Student: The target is an RNA-binding S4 domain-containing protein from Alphaproteobacteria: MSASKDVRVDKWLWYARFFKSRSLATQFCQAGKLRIDGTIVKKAHHSVRPGEVLTFARGHQVRVIKVLALGTRRGPAPEAQSLYEDMSPPAPPRKGKPGAAAKPMAREPGSGRPTKRERRQLDKLIGE

The starting antibody Fv, numbered sequentially along each chain, is: VH: EVQLVESGGGLVQPGGSLKLSCAASGFTFSDYLMNWVRQAPGKGLEWVARIMPKIASYDTYYADSVKDRFTISRDDSKNTAYLQMNNLKTEDTAVYYCARFNYGGNGFQIYWGQGTLVTVSS VL: QTVVTQEPSLTVSPGGTVTLTCGSSTGAATILSSANWVQQKPGQAPRGLIGSANKRYSGTPARFSGSLLGGKAALTLSGVQPEDEAEYYCLLSVGLTLVFGGGTKLTVL

Structure prediction before any mutation:
């Protein structure tokens, strides 16, 4: 038994900032759009474990996400990103601008004190 | 600027113990998972251990080669990760690096220290 | 135990193109999508080049590109420079652990 470490998959998706609200994450799971280790999950209260791989479509991309940790809250983006490893396949080429996807952010999250502009950009990326 | 500085390496006899430190600066240490990676002389890189940040309850993971002998830990108030190495064997001789690996797919660099040498020899 | 396999050595002429590969004994595409490529020059600490199979880390020259080819992760150098002579490691995320390949020694002649 994982002592005090059961986290529902819908709540976890919200902690990790894949959805802006728990309601959206719950609806997504109930719609049968999520696989855990290849198996469709229809119950939003299904518990996740570290090491499991979540597969789902979002926008025009398939997401492949390994759970690294369950978390305890929906924290800032650097904290949320520490909960998972992004193993998603490379994005399909965009019309007209191949190779643009490797550009670094203006400032690495957690690298010292961000400016007001950097904070605003990070908030947009997190979906707050 | 992100910096990682390892210390605590040295010469130790087989069966002995040694504790390594990794002092971090230039980033919010408590937000990041940390890894130890080693390289035996003339050999390739080998991942050793990982410690998760506080949000992940500081969970730890180990390579099979060191499980039950090595313990990774951290002190977020000191921005320092540690590797306690017990029951050392000659095959543990290596340069030990601490590293902050990237996760979440954001394209930021992996940061490495310069390494600290551990020699296990009679 | 998952074994990560790389060519032991490759040789390329300056200005040439070379592709290094990284295979996994357990073979899953999701594992290969985790690939990190790490460069190490003699006497130096390692340096990350590519993460998540194809995403260049900051400071990685554009001549380095990552891809998935034929059931393997691949690192392609186009327009190889003499300073690219180094050992290149593939790193895969397997379960909650990490596994390095044996490394490829790239010689630029």
């Amino acid at each position: 038994m994982s002592a005090s470490k059961d986290v529902r998959v819908d709540k976890w998706l919200w902690y990790a900032r894949f959805f802006k609200s728990r309601s959206l994450a719950t609806q997504f799971c109930q719609a049968g759009k999520l696989r855990i280790d290849g198996t469709i999950v229809k119950k939003a209260h299904h518990s996740v474990r570290p090491g499991e791989v979540l597969t789902f479509a979002r926008g025009h991309q398939v997401r492949v996400i390994k759970v690294l940790a369950l978390g305890t809250r929906r924290g800032p983006a650097p904290e949320a990103q520490s909960l998972y490893e992004d193993m998603s396949p490379p994005a399909p080429p965009r019309k007209g601008k191949p190779g643009a996807a490797a550009k670094p952010m203006a400032r690495e999250p957690g690298s010292g004190r961000p400016t007001k502009r950097e904070r605003r950009q990070l908030d947009k990326l997190i979906g707050e | 600027e992100v910096q990682l500085v390892e210390s605590g390496g040295g010469l130790v006899q087989p069966g002995g113990s040694l504790k390594l430190s990794c002092a971090a600066s230039g980033f919010t240490f408590s937000d990041y998972l940390m890894n130890w990676v080693r390289q035996a002389p003339g050999k390739g890189l080998e991942w050793v251990a990982r410690i998760m940040p506080k949000i992940a309850s500081y969970d730890t993971y180990y390579a099979d080669s060191v499980k039950d002998r090595f313990t990774i830990s951290r002190d977020d108030s000191k921005n320092t990760a540690y590797l306690q190495m017990n029951n050392l064997k000659t095959e543990d001789t290596a340069v030990y690096y601490c590293a902050r690996f990237n996760y979440g797919g954001n394209g930021f660099q992996i940061y490495w220290g310069q390494g600290t040498l551990v020699t296990v020899s009679s | 135990q998952t074994v990560v396999t790389q060519e032991p050595s490759l040789t390329v002429s300056p200005g040439g193109t070379v592709t290094l590969t990284c295979g996994s004994s357990t073979g899953a595409a999701t594992i290969l999508s985790s690939a990190n490529w790490v460069q190490q020059k003699p006497g130096q600490a390692p340096r990350g080049l590519i993460g998540s199979a194809n995403k260049r880390y900051s400071g990685t020259p554009a001549r380095f590109s990552g891809s998935l080819l034929g059931g393997k992760a691949a690192l392609t150098l186009s327009g190889v420079q003499p300073e690219d002579e180094a050992e290149y490691y593939c790193l895969l995320s397997v379960g909650l652990t990490l596994v390095f390949g044996g490394g490829t020694k790239l010689t630029v002649l």

Tutor: Every complex we discuss is a computed model, and every binding outcome is a prediction rather than a measurement.

Student: With H: and L: marking the binder's heavy and light chains, and target residues unprefixed, which way does H:G105Y shift affinity?

Tutor: Neither way; predicted affinity is about unchanged. H:Gly105 grazes Asp86, while the tyrosine rests against Gln81 in a shifted pose. That contact brings no clear benefit, so the starting design remains the parent sequence, on which candidates are built.

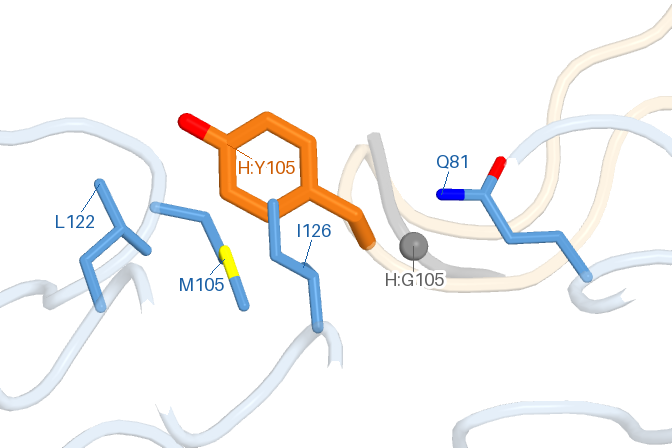
H:G105Y near Gln81, Met105, Leu122 and Ile126, with the old binder overlaid on the new pose, the old side chain gray, the new one orange and target residues blue. Throughout, dashed lines are the polar contacts of just the one model drawn; the description keeps to bonds found in a majority of the models.

Student: Up, down, or flat: binding after L:R56E?

Tutor: Flat, as modelled. The pose moves, but neither arginine nor glutamate holds a steady contact with the target, which may be why reversing the charge matters little. The parent sequence stays.

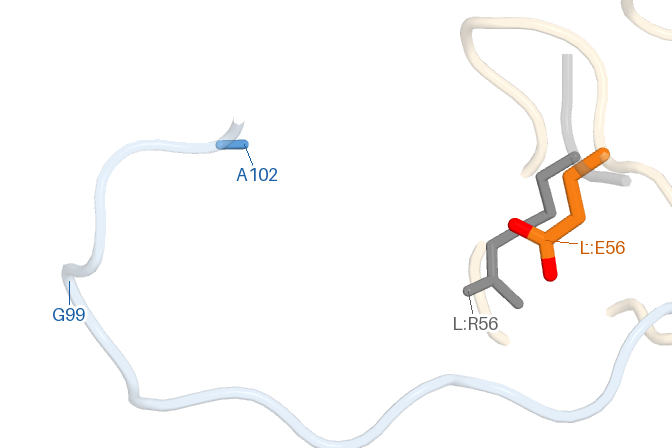
L:R56E, shown with the target's Gly99 and Ala102.

Student: How do H:F108R and L:R56K together affect the bound state?

Tutor: Its predicted stability is essentially unaltered. H:Arg108 just reaches Gln81, where phenylalanine had no steady partner, and L:Lys56 is as unengaged as the arginine was. The pose shifts and L:Thr30 meets Val53, but neither mutation is kept.

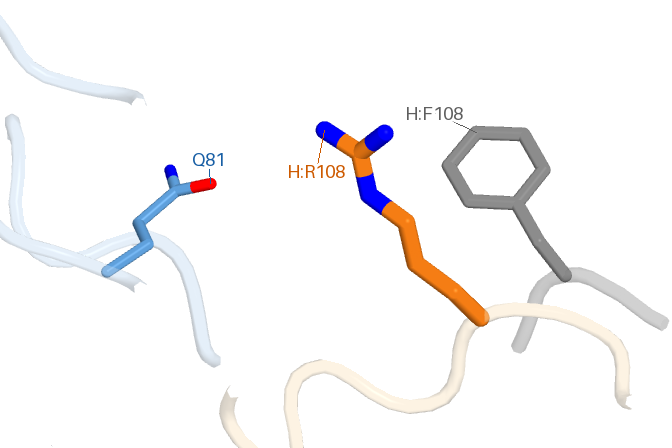
H:F108R beside the target's Gln81, with the old binder overlaid on the new pose.

Student: Relative to the parent sequence, is the H:I55S candidate a tighter or a looser binder?

Tutor: Tighter, by prediction. In CDR-H2, H:Ile55 lay against Gly71, Glu79 and Leu83. Serine touches and hydrogen-bonds to Glu79, while its backbone bonds to the backbone and side chain of Thr72. A polar residue probably suits this acidic neighbourhood better than a hydrophobic one. As the pose shifts, H:Tyr32 meets Pro78 and H:Leu33 meets Ser82, although H:Asp31 comes close to the like-charged Glu79. This becomes the parent sequence.

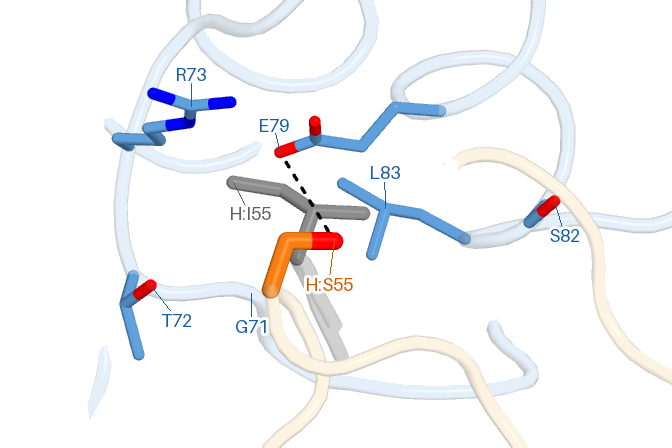
H:I55S among the target's Gly71, Thr72, Arg73, Glu79, Ser82 and Leu83.

Student: Does H:Y103F with L:L98W improve complementarity at the interface?

Tutor: Yes, predicted binding improves. In CDR-H3, H:Tyr103 contacted Leu68 and Glu85. Phenylalanine, lacking the hydroxyl, leaves Leu68, stays on Glu85 and forms a backbone-to-backbone hydrogen bond with Asp86 as the pose adjusts. In CDR-L3, L:Leu98 had no steady contact, whereas tryptophan offers an indole NH and bonds to Glu85. Either mutation could be responsible, and both are carried forward.

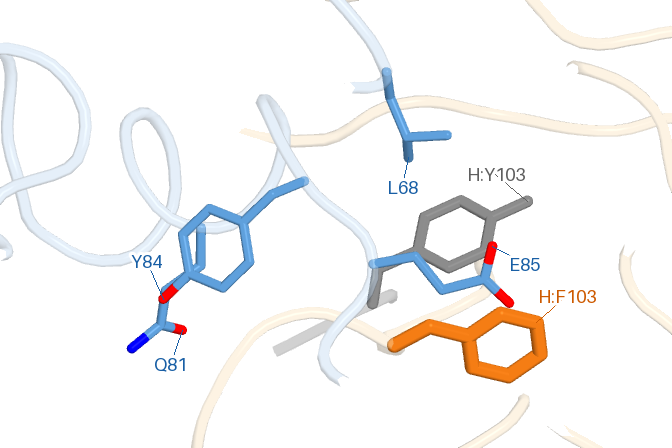
H:Y103F with the target's Leu68, Gln81, Tyr84 and Glu85.

Student: Would H:D31Y plus H:L33Y be a step backward?

Tutor: No, a predicted step forward. In CDR-H1, H:Tyr31 keeps the aspartate's contacts with Pro78 and Glu79 and its backbone bond to Ser82, adds Pro76, and removes the negative charge beside Glu79. H:Tyr33 keeps the leucine's contact with Ser82 and also reaches Leu68. Less repulsion and broader aromatic packing plausibly outweigh the losses: H:Pro53 leaves Ser82, and the hydrogen bonds from H:Ser55 to Glu79 and H:Tyr61 to Leu68 disappear. Both mutations join the parent sequence, their contributions unseparated.

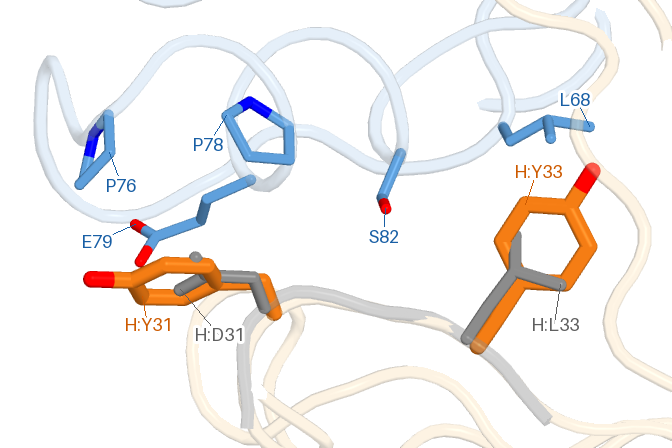
H:D31Y and H:L33Y with the target's Leu68, Pro76, Pro78, Glu79 and Ser82.

Student: In which direction do H:Y33R and H:S55G move affinity?

Tutor: Downward; predicted affinity drops sharply. H:Arg33 retains Ser82 but loses Leu68, a hydrophobic partner probably better suited to a ring. H:Gly55 keeps only the backbone-to-backbone bond with Thr72 and no longer touches Glu79. Although H:Pro53 and H:Tyr61 regain their contacts, H:Tyr31 loses its bond to Ser82, H:Phe103 loses its bond to Asp86, and H:Phe108 comes off Asp86. The blame cannot be divided, and both mutations are dropped.

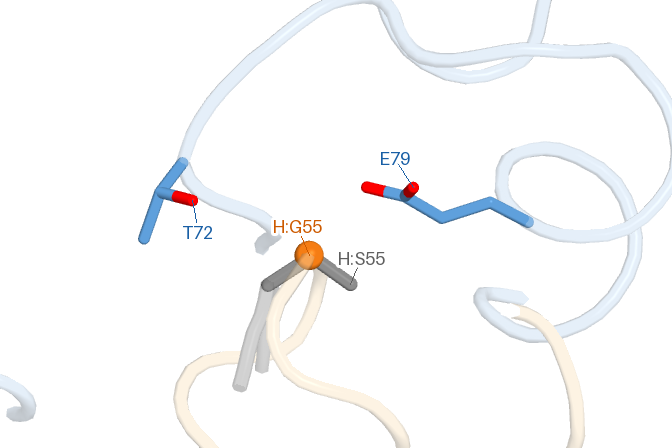
H:S55G beside the target's Thr72 and Glu79.

Student: Is binding up, down, or flat after H:A56L with H:N106Y?

Tutor: Down, in the prediction. H:Ala56 only brushed Ala69, while leucine presses against Ala69, Gly71, Ser82 and Leu83. Its neighbour H:Ser55 regains the bond to Glu79 but loses its backbone pairing with Thr72, so the added bulk may displace the loop. H:Tyr106 skims Gln81 as asparagine did, though it could still share the blame. Despite the extra packing, this candidate is set aside.

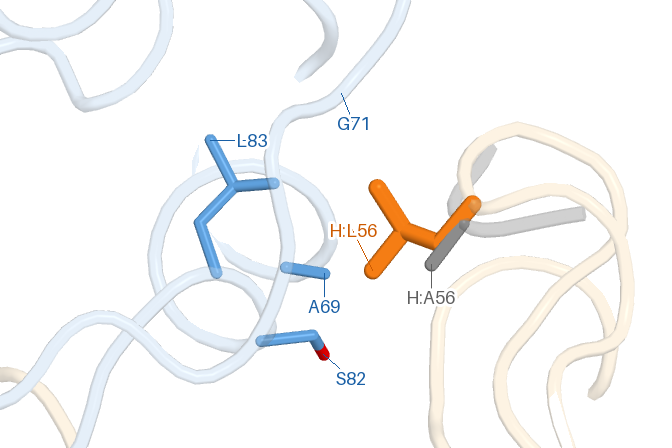
H:A56L among the target's Ala69, Gly71, Ser82 and Leu83.

Student: How would you characterise the impact of H:G104E on the bound state?

Tutor: The modelled bound state is strongly destabilised. In CDR-H3, H:Gly104 lightly touches Gln81, Tyr84 and Asp86, whereas glutamate finds no steady partner. H:Phe103 now touches Asp86 without its backbone bond, H:Phe108 leaves Asp86, and L:Trp98 loses its bond to Glu85. Restored contacts from H:Pro53 and H:Tyr61 do not compensate. A larger, negative residue probably fits poorly beside this acidic stretch, so glycine stays.

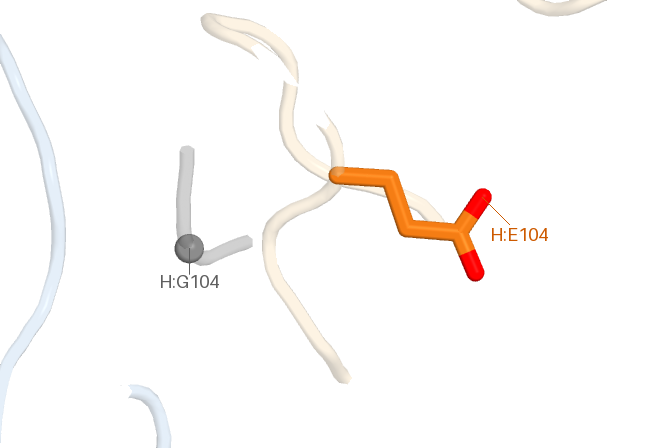
H:G104E, with the old binder overlaid on the new pose and no target residue near enough to draw.

Student: Is the candidate with H:S57N and H:G105S tighter or looser than the parent sequence?

Tutor: Neither; expected affinity roughly matches. H:Asn57 trades the serine's faint contact with Lys5 for one with Thr72. H:Ser105 hydrogen-bonds to Tyr84 and Asp86, which glycine only grazed, and H:Asn106 settles against Gln81. The contacts do not explain why these additions bring no gain. Neither mutation is kept.

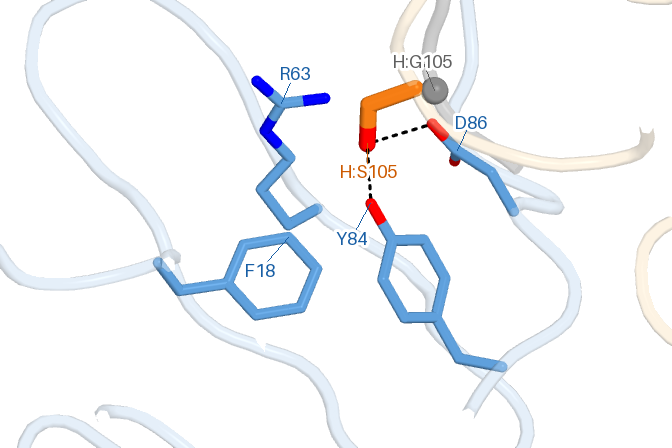
H:G105S with the target's Phe18, Arg63, Tyr84 and Asp86.

Student: Do L:L32I and L:S93Y make the interface more complementary?

Tutor: No, predicted binding is far worse. In CDR-L3, L:Ser93 hydrogen-bonds to Lys66 and Glu85; tyrosine lies against them and Leu68 without those bonds. In CDR-L1, L:Ile32 keeps the leucine's contact with Val53 but exchanges Met87 for Ile126. Elsewhere H:Met52 gains Leu68, but H:Ser55 loses a bond to Thr72, and Asp86 loses its contacts with H:Phe108 and L:Ser52. Covering charged groups without bonding to them may be costly, though neither mutation is tested alone. The parent sequence stands.

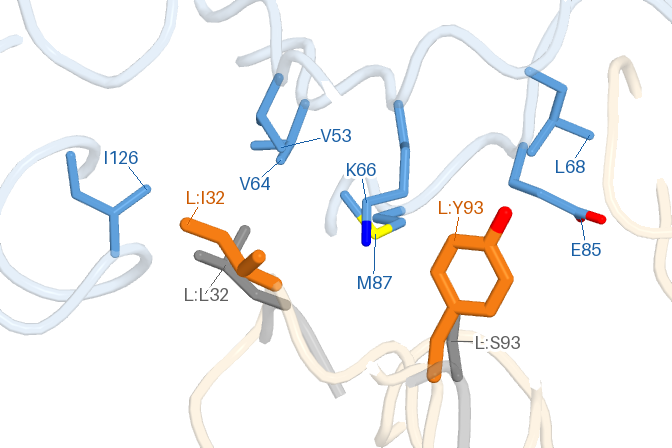
L:L32I and L:S93Y with the target's Val53, Val64, Lys66, Leu68, Glu85, Met87 and Ile126.

Student: Would H:S55N with H:F108Y set this binder back?

Tutor: No, the prediction is more like standing still. H:Asn55 preserves the serine's backbone pairing with Thr72 and contact with Glu79, while its side chain bonds to Thr72 and the Arg73 backbone. H:Tyr108 stays against Asp86 and adds a bond to its backbone, and H:Gly104 bonds to Tyr84. However, the bonds from L:Ser52 to Asp86 and L:Trp98 to Glu85 vanish, perhaps cancelling the gains. Neither mutation is adopted.

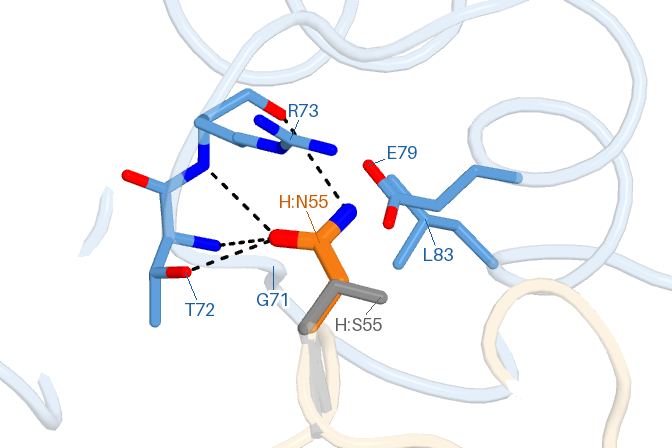
H:S55N among the target's Gly71, Thr72, Arg73, Glu79 and Leu83.

Student: Predict the direction in which H:M52E and L:S34Y shift affinity.

Tutor: Downward; computed affinity falls a long way. In the parent sequence, H:Met52 brushes Leu68, Ala69 and Ser82, while L:Ser34 bonds to Glu85 and rests against Met87. The candidate cannot be reliably placed on the target, so its contacts are unknown. A charge near Leu68 or crowding near Glu85 could be responsible, but that is conjecture. Both mutations are discarded.

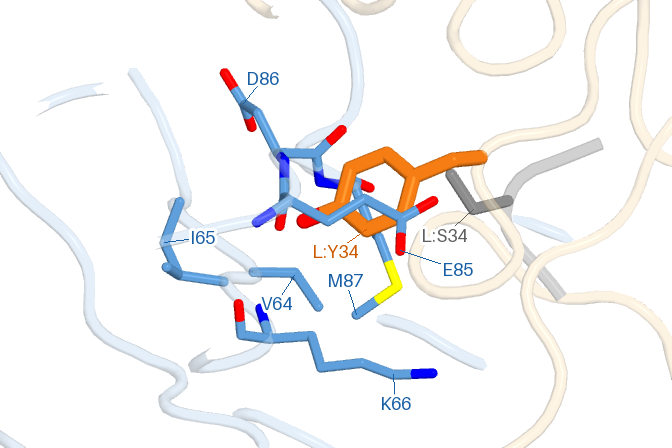
L:S34Y overlaid on the parent sequence's pose, with the target's Val64, Ile65, Lys66, Glu85, Asp86 and Met87.

Student: Up, down, or flat: binding after H:S55Q and L:K55N?

Tutor: About flat, by prediction. H:Gln55 gives up the serine's bonds to Thr72, instead bonding to the Glu79 backbone and lying against Glu79 and Leu83. In CDR-L2, L:Asn55 keeps the lysine's bond to the Ser88 backbone and adds contact with Pro90. H:Met52 and H:Pro53 gain packing, L:Leu32 leaves Met87, and L:Ser52 swaps its Asp86 bond for contact with Met87. These exchanges seem to balance, suggesting that the Thr72 bonds are replaceable. The parent sequence is retained.

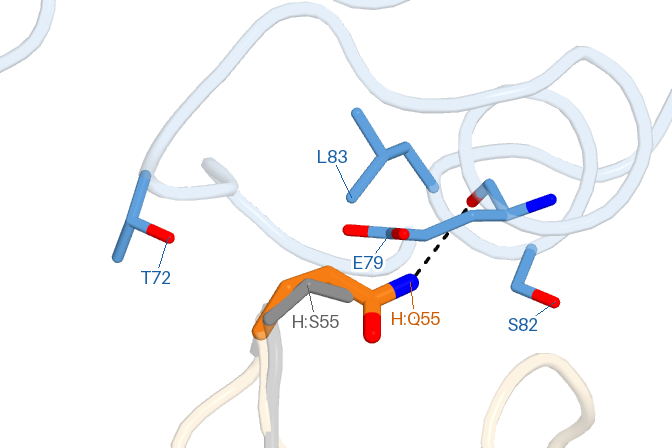
H:S55Q with the target's Thr72, Glu79, Ser82 and Leu83.

Student: Which design is best overall?

Tutor: The one carrying H:D31Y, H:L33Y, H:I55S, H:Y103F and L:L98W. It is predicted to bind far better than the start, and its interface is modelled with confidence. Its sequence is: VH: EVQLVESGGGLVQPGGSLKLSCAASGFTFSYYYMNWVRQAPGKGLEWVARIMPKSASYDTYYADSVKDRFTISRDDSKNTAYLQMNNLKTEDTAVYYCARFNFGGNGFQIYWGQGTLVTVSS VL: QTVVTQEPSLTVSPGGTVTLTCGSSTGAATILSSANWVQQKPGQAPRGLIGSANKRYSGTPARFSGSLLGGKAALTLSGVQPEDEAEYYCLLSVGLTWVFGGGTKLTVL

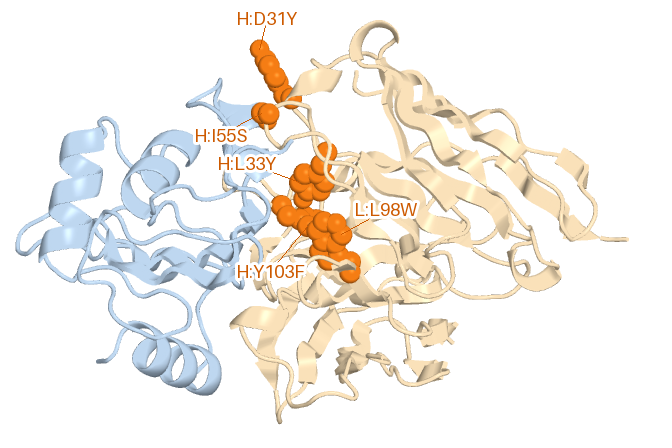
The whole final complex, with the target pale blue, the binder pale orange and side chains that differ from the start as orange spheres.

Student: What does this target want from a binder?

Tutor: The predictions favor hydrogen-bond donors around Glu85, supplied by L:Ser34, L:Trp98 and L:Ser93, which also engages Lys66. They favor aromatic rings nearby: H:Tyr31 over Pro76 and Pro78, H:Tyr33 against Leu68, and H:Phe103 and H:Phe108 along Glu85 and Asp86. Beside Glu79 they prefer a neutral polar residue such as H:Ser55, with asparagine or glutamine apparently tolerated. Hydrophobic L:Ile31 and L:Leu32 cover Met87, while L:Leu96 meets Pro50 and Leu68.

The clearest thing to avoid is glutamate in place of H:Gly104. Paired mutations also suggest caution with an acid near Glu79 or replacing H:Met52, arginine replacing H:Tyr33, glycine replacing H:Ser55, and bulk at H:Ala56, L:Ser34 or L:Ser93. Extra contacts alone often bring no predicted gain, so the models favor matching the local chemistry while preserving the network around Glu85 and Asp86.